The target was a thioredoxin from Actinomycetes: MIDPTSDKTEAENTMANTINVSDETFERDVLSSRGTVVVAFWAPWCGPCRMFAPILDETAGDYRDQITVARMNIDENPQSMAKYQVMGVPTTIVFRAGEPVHQFVGAMHKRALVNELGPYLPAATS

The starting design was a 66-residue minibinder: PYRYLVRIFKSDDGTQYVMIEVYEKDGETYLELSYLDKDGEFYAREFEATEENFEEAVRLAEEIVQ

A model of the two together, with the target as the first chain:
């Protein structure tokens, strides 16, 4: 039995450029996006994942016009983990216009994260 | 089992974080201090949840973010 009222909390996260995604919402939130979506696979039991979360949140805020960070709990969402052959957590996959373009493993400090993301931000100026 | 963040410490330059969390394991309550070192390696140290251990975890966190 699915409680449709639980979706309200996720809709209210749109201001932070960090969203929670599931196997059921992945197509809508990641693959159908025209922008850059940084998908972070994590688990509640993963200490490095919990430390990485505030670093991801801060980075999402800094680049709110350029990226969205999408968090995916692997305990609840085995299909996407299998599809992208995610072998451990934390693992981050960068999607651009629905295509996976970069993947890296492990938690890291903000400077390193920004370096990993930089090549995949929209770079074109008119 | 539940786990929740009690404190988060951030270095003056904003690049380093230390967390103190609380959780239950086998009916006992624990504190965990965790951080990434300068090379990005994750470290964690567990304490039994006493007031003395919380104060020690706070002192350690403050030293790490200096």
């Amino acid at each position: 039995m699915i409680d449709p009222t639980s979706d309200k909390t996720e809709a209210e996260n749109t201001m932070a450029n960090t969203i929670n995604v599931s196997d059921e919402t992945f197509e809508r939130d990641v693959l159908s996006s025209r922008g850059t979506v940084v998908v972070a696979f994590w688990a509640p039991w993963c200490g490095p994942c919990r430390m990485f979360a505030p670093i991801l949140d801060e980075t999402a805020g800094d680049y709110r016009d350029q990226i969205t960070v999408a968090r995916m709990n692997i305990d609840e969402n085995p299909q996407s983990m299998a599809k992208y052959q995610v072998m451990g957590v934390p693992t981050t996959i960068v999607f651009r216009a629905g295509e996976p373009v970069h993947q890296f493993v492990g938690a890291m400090h903000k400077r390193a994260l920004v370096n990993e993301l930089g090549p995949y931000l929209p770079a074109a100026t008119s | 089992p539940y786990r929740y963040l009690v404190r988060i410490f951030k270095s003056d330059d904003g690049t380093q974080y230390v967390m103190i969390e609380v959780y239950e394991k086998d009916g006992e309550t624990y504190l965990e201090l965790s951080y990434l070192d300068k090379d990005g390696e994750f470290y964690a140290r567990e304490f039994e949840a006493t007031e003395e251990n919380f104060e020690e975890a706070v002192r350690l966190a403050e030293e790490i973010v200096q």

The site on the target comprised helical residues G47, P48, R50, M51, P54, I55, E58, K110 and R111, together with loop residues P44, A107, M108 and H109. The binder faced it with four strands and their adjoining loops. All structures and binding outcomes described here came from computation, not measurement.

Each mutant was made from, and compared with, the parent sequence, meaning the best design up to that point. All mutations were in the binder.

## Mutant 1: E32K

E32, on the binder's third strand, formed a salt bridge with target R50. Replacing it with lysine was expected to reduce affinity sharply, and the mutant could not be placed reliably on the target. The reversal probably turned an attraction to the arginine into a repulsion. The parent sequence was kept.

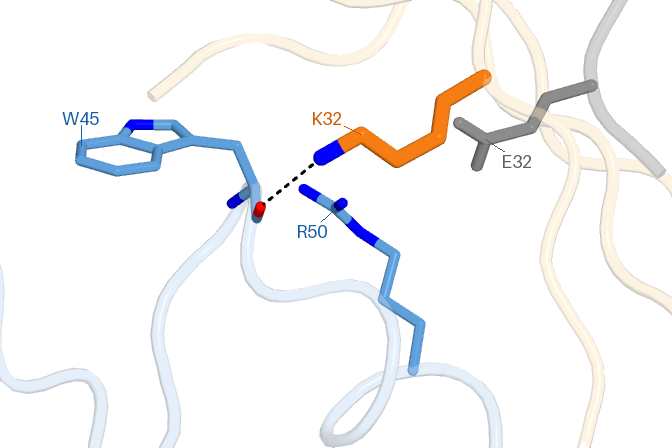
E32K beside target W45 and R50, with the old side chain gray, the new one orange and target residues blue. The close-ups each come from a single predicted structure, whose polar contacts are dashed; only those that persist from model to model count as bonds in the text.

## Mutant 2: K10E+E21P+K38Q

K10 on the first strand paired with target E58, E21 on the second lay against target R50 in another salt bridge, and loop residue K38 grazed target H109. A large loss of affinity was predicted, with no dependable binding mode, and the mutant was dropped. Glutamate at position 10 would face a like charge, while proline at 21 would remove an ion pair and could distort the strand. Their separate costs were not resolved.

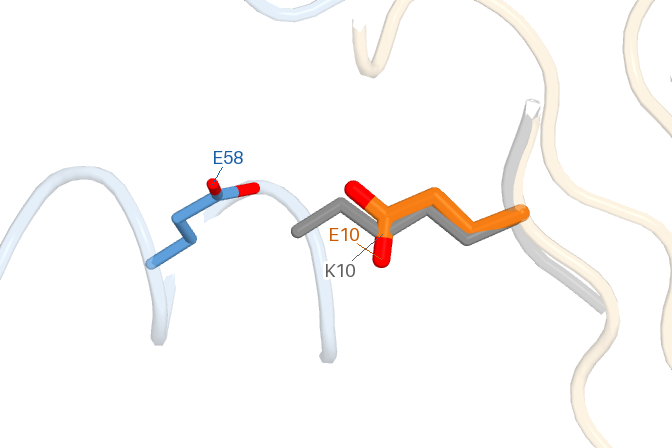
K10E near target E58, with the mutant overlaid on the parent's pose.

## Mutant 3: K38E

This mutation reversed the charge of K38, at the edge of the interface by target H109. Affinity was expected to stay about the same, so the parent sequence stood. Like the lysine, the glutamate only brushed the histidine. Charge apparently mattered little where a side chain had no close partner.

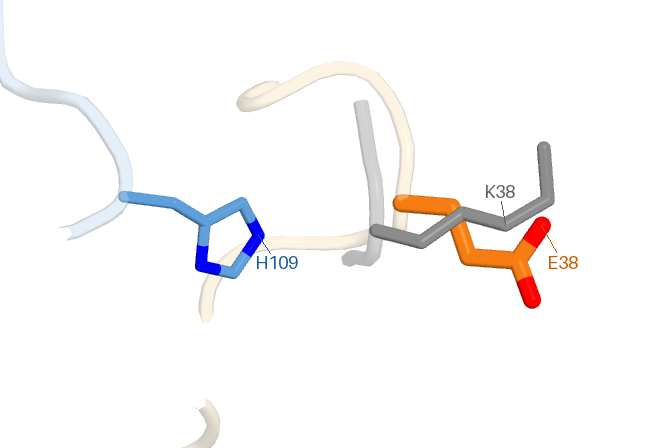
K38E near target H109, with the parent overlaid on the mutant's pose.

## Mutant 4: Y23V+K25E

Y23 and K25 lay on the second strand, and neither made lasting contact with the target. The pair of mutations was expected to reduce affinity and was not kept. The modelled complex became uncertain, which direct contacts did not explain. An effect on the binder's own sheet was one possibility.

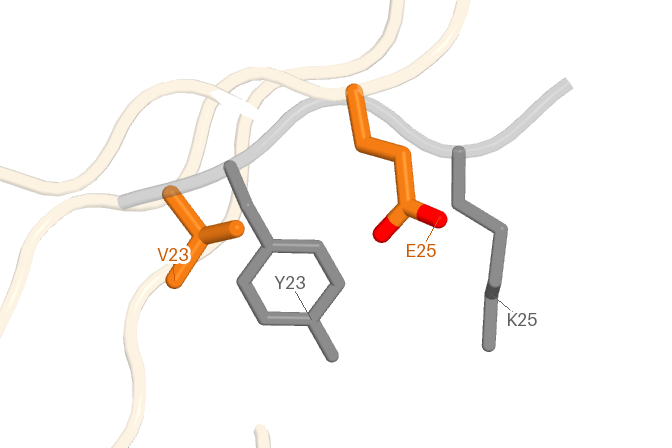
Y23V+K25E, with no target residue close enough to be drawn.

## Mutant 5: T15I+L36A

Loop residue T15 made a backbone hydrogen bond to target H109. L36, on the third strand, nestled against target M51, A107, M108 and H109. Predicted affinity fell steeply, no well-defined complex emerged, and both mutations were discarded. Alanine was probably too small to fill the leucine's place between the target's helix and loop, although T15I may also have contributed.

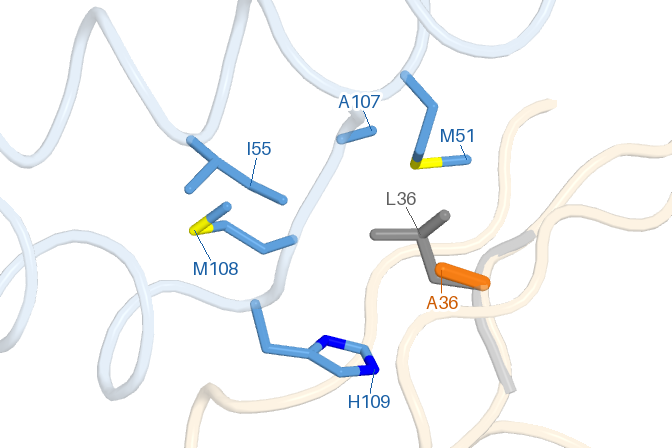
L36A among target M51, I55, A107, M108 and H109, with the mutant overlaid on the parent's pose.

## Mutant 6: R3Y

R3, in a loop near the binder's N-terminus, rested against target R50, bringing two positive charges together. Tyrosine here was expected to enhance affinity. It still lay against R50, so the likely benefit was that it preserved contact while relieving repulsion. Aromatic rings are also good partners for the flat, charged end of an arginine. R3Y entered the parent sequence.

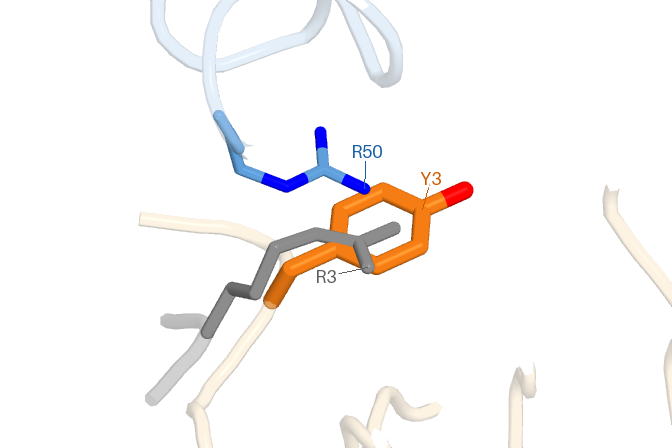
R3Y beside target R50.

## Mutant 7: Q16N+E32K+F42L

Loop residue Q16 touched target H109 only lightly, and E32 paired with target R50. F42, on the fourth strand, covered target G47, P48 and M51. The combination was expected to reduce affinity greatly and gave no trustworthy pose, leaving the parent sequence in place. E32K had been very damaging alone, so this result said little about the shorter amide at 16 or the loss of the ring at 42.

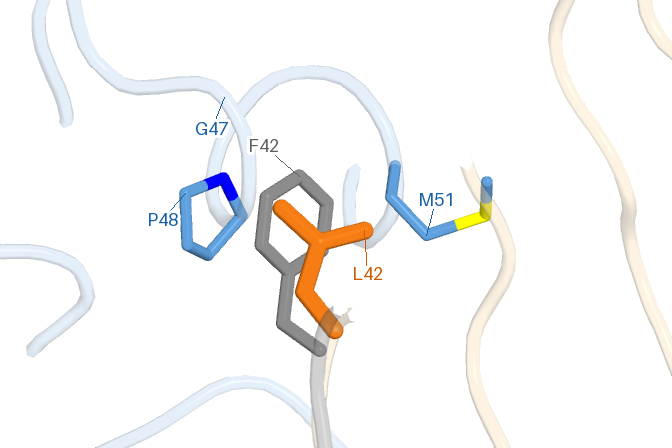
F42L near target G47, P48 and M51, with the mutant overlaid on the parent's pose.

## Mutant 8: M19Q+L36M

M19, on the second strand, contacted target R50 and M51, while L36 met M51 and the target's A107–H109 loop. Much weaker binding was predicted, without a settled orientation, and the mutant was set aside. Glutamine would put a polar amide against the target's methionine, and a flexible methionine at 36 might fit less snugly than branched leucine. Either could have undermined the nonpolar packing around M51.

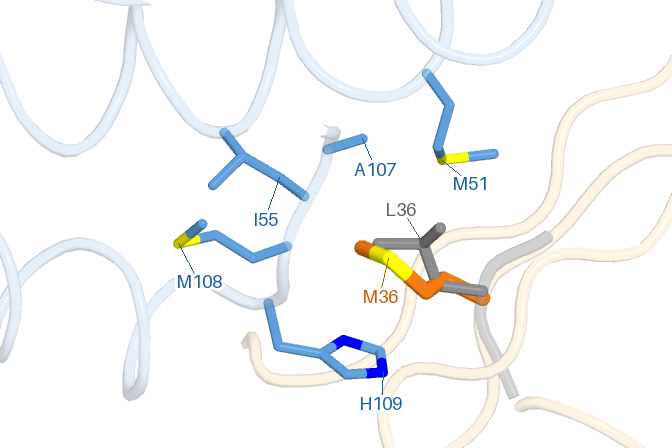
L36M among target M51, I55, A107, M108 and H109, with the mutant overlaid on the parent's pose.

## Mutant 9: V6L+T15D

V6, on the first strand, had no persistent target contact, and T15 made its backbone hydrogen bond to target H109. Together the mutations were expected to enhance affinity, and both were carried forward. L6 stayed clear of the target. D15 retained the original bond, pressed against H109 and R111, and added hydrogen bonds to the target backbone at K110 and R111. A short carboxylate is well suited to accepting bonds from backbone NH groups, especially near basic residues, which made D15 the more plausible contributor.

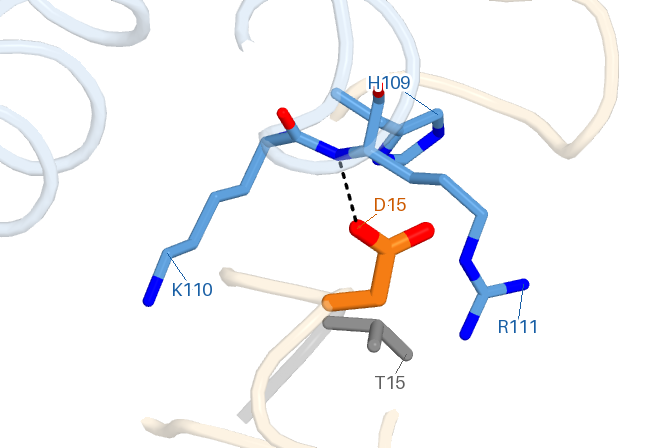
T15D beside target H109, K110 and R111.

## Mutant 10: Y3E+E21F+F42T

Y3 and E21 both contacted target R50, the latter through a salt bridge, and F42 lay over target G47, P48 and M51. A severe reduction in affinity was expected, and the binder's position could not be established. Any attraction between the new E3 and R50 apparently failed to offset the other changes, which removed an existing ion pair and replaced a broad ring with a small polar group. None was retained.

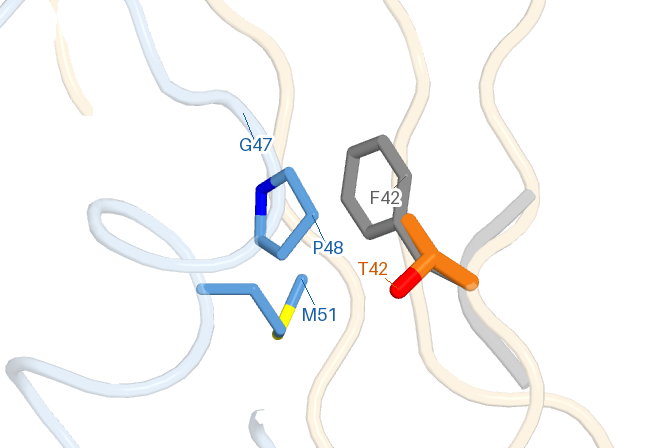
F42T near target G47, P48 and M51, with the mutant overlaid on the parent's pose.

## Mutant 11: D15T

This mutation restored threonine in place of D15, which engaged target H109, K110 and R111, while leaving L6 as it was. The reversion was expected to reduce affinity. Only the backbone bond to H109 survived at this position, and binder Y17 also lost its packing against target P54. The comparison isolated a benefit of aspartate, probably from its additional bonds to the target backbone, and D15 stayed in the parent sequence.

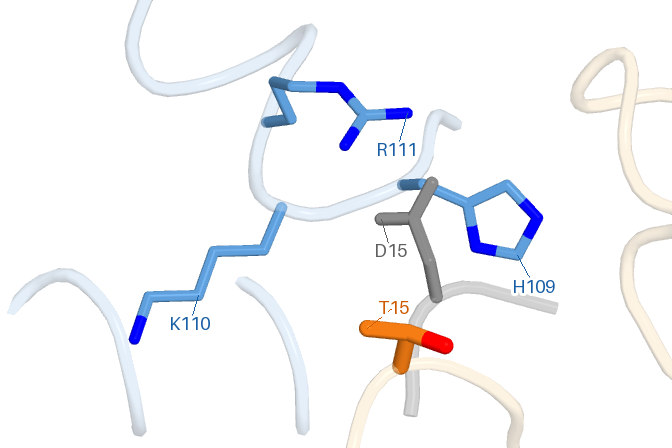
D15T beside target H109, K110 and R111.

## Mutant 12: I8L+M19L+F42Y

I8, on the first strand, touched target P54. M19 met target R50 and M51, and F42 covered target G47, P48 and M51. An enhancement of affinity was predicted, and this mutant became the parent sequence. L8 and Y42 kept their predecessors' partners, whereas L19 contacted M51 alone. Elsewhere, binder D13 gained a salt bridge to target R111. These conservative changes may have refined the seating of the sheet, but no single one could be credited.

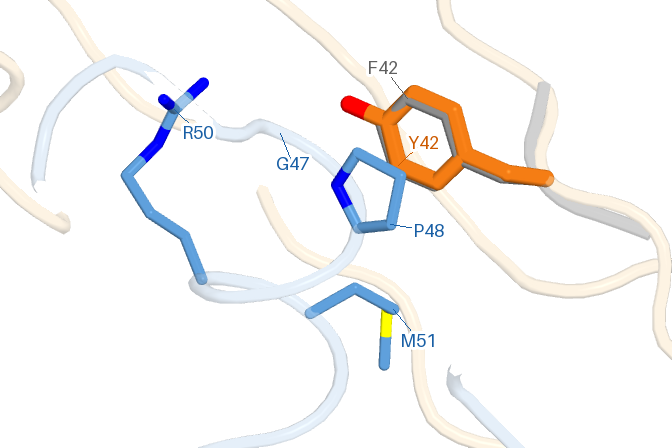
F42Y beside target G47, P48, R50 and M51.

## Mutant 13: Y17M

Y17, on the second strand, lay across target M51, P54 and I55 and hydrogen-bonded to target E58. Methionine was expected to leave affinity essentially unchanged and was not adopted. M17 leaned on P54, I55 and E58 without that hydrogen bond, while binder L36 gained a backbone bond to target H109. A long nonpolar side chain seemed able to replace the ring, perhaps helped by this small adjustment nearby.

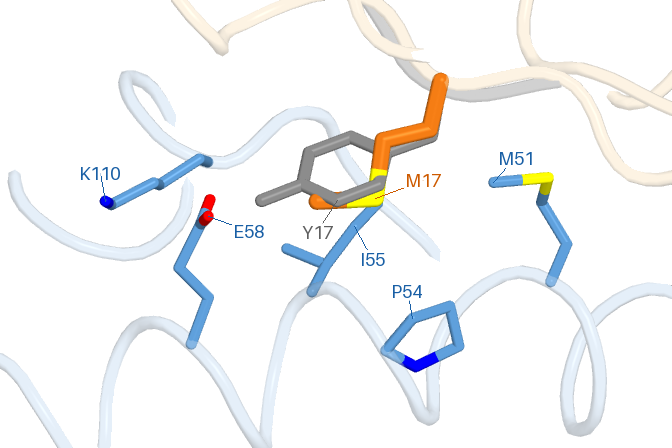
Y17M among target M51, P54, I55, E58 and K110.

## Mutant 14: E21K+K38Q

E21 formed its salt bridge with target R50, and K38 skimmed target H109. These mutations were expected to reduce affinity substantially, so the parent sequence was retained. K21 made scant contact with R50, Q38 remained peripheral, and binder L19 picked up contact with target P54. Since position 38 had already tolerated a charge reversal, the likelier cause was the positive charge placed beside R50.

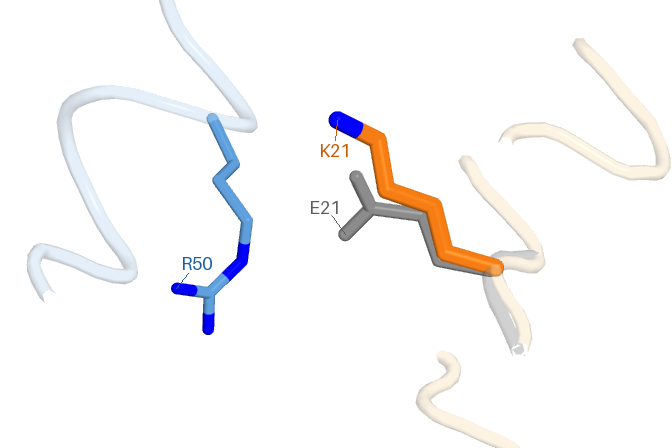
E21K near target R50, with the parent overlaid on the mutant's pose.

## Mutant 15: D15E+Y17A

In the parent sequence, D15 bonded to the target's H109–R111 segment and by now also formed a salt bridge with R111. Y17 contacted target M51, P54, I55 and E58. The expected reduction in affinity was large, and neither mutation was kept.

E15 still bonded to H109 and touched R111, but lacked the salt bridge and the bonds to the K110 and R111 backbone. A17 hardly reached M51. Binder D13 lost its pairing with R111, while L19 gained contact with target R50. Glutamate was probably too long for the aspartate's geometry and alanine too short to cover the helix, though the two effects could not be separated.

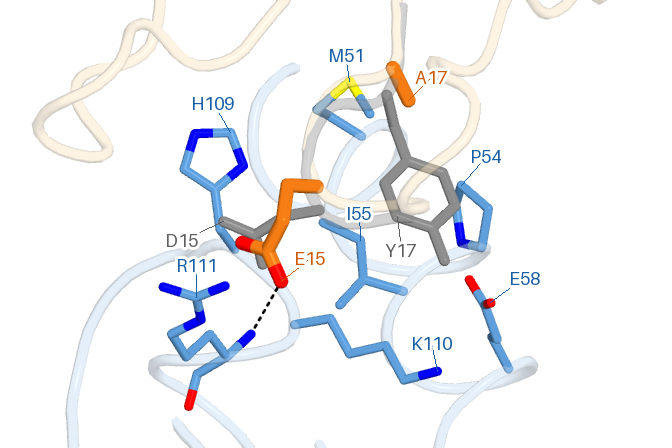
D15E+Y17A with target M51, P54, I55, E58, H109, K110 and R111.

## Mutant 16: D12P+Y17M+A49Y

Binder loop residues D12 and A49 had no regular partners on the target, whereas Y17 spanned target M51, P54, I55 and E58. No appreciable change in affinity was expected, and the parent sequence was unaltered. P12 and Y49 remained out of contact. As in mutant 13, M17 met P54, I55 and E58, and binder L36 gained a backbone bond to target H109, so the loop mutations appeared to add little.

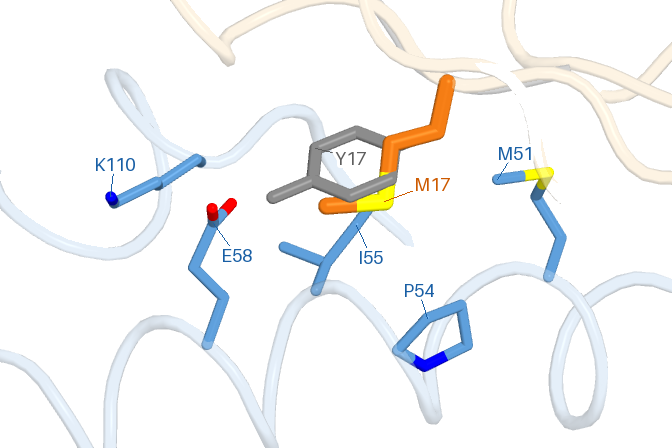
Y17M, as part of the triple mutant, among target M51, P54, I55, E58 and K110.

## Mutant 17: D12P

Here D12, which made no sustained contact with the target, was replaced alone. Predicted affinity held about level, and the mutation was not carried forward. Proline likewise found no partner, suggesting that the loop could accept its rigid backbone without benefit to the interface.

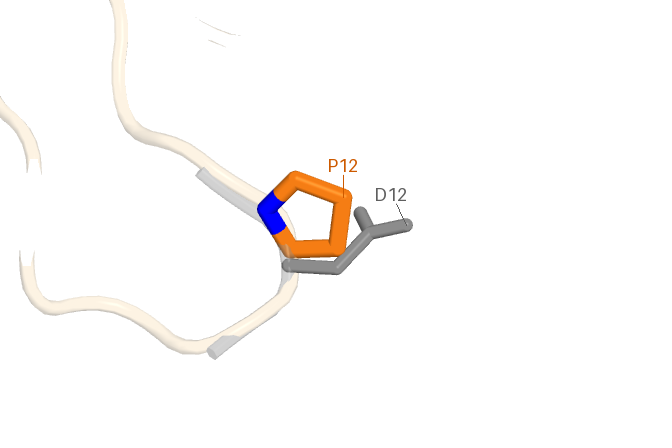
D12P, with no target residue close enough to be drawn.

## What the predictions favored

The best design was mutant 12, carrying R3Y+V6L+I8L+T15D+M19L+F42Y relative to the start. It was expected to have much higher affinity than the starting design, and its interface was modelled with confidence.

Its sequence was: PYYYLLRLFKSDDGDQYVLIEVYEKDGETYLELSYLDKDGEYYAREFEATEENFEEAVRLAEEIVQ

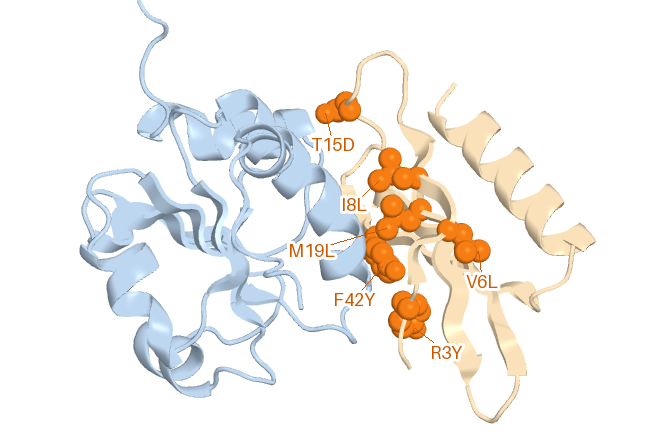
The final complex, with the target pale blue, the binder pale orange and side chains that differ from the start shown as orange spheres.

The predictions favored a nonpolar center around target M51, P54 and I55, covered by binder L8, Y17, L19 and L36, with the ring of Y42 over target G47 and P48. Position 17 accepted either tyrosine or methionine. Mutants with alanine at 17 or 36, methionine at 36, glutamine at 19 or a nonaromatic residue at 42 fared poorly, although each carried other mutations too.

Around that center, the predictions favored complementary charge. Target R50 was best served by glutamates at binder positions 21 and 32 and tyrosine at 3, and positive charge at these positions was the clearest thing to avoid. Binder K10 paired with target E58. At the target's H109–R111 segment, the preferred residue was aspartate at 15, whose short side chain could reach the backbone, supported by D13 pairing with R111 and a backbone bond from D37 to H109. The single mutations tried at peripheral positions 12 and 38 made little predicted difference.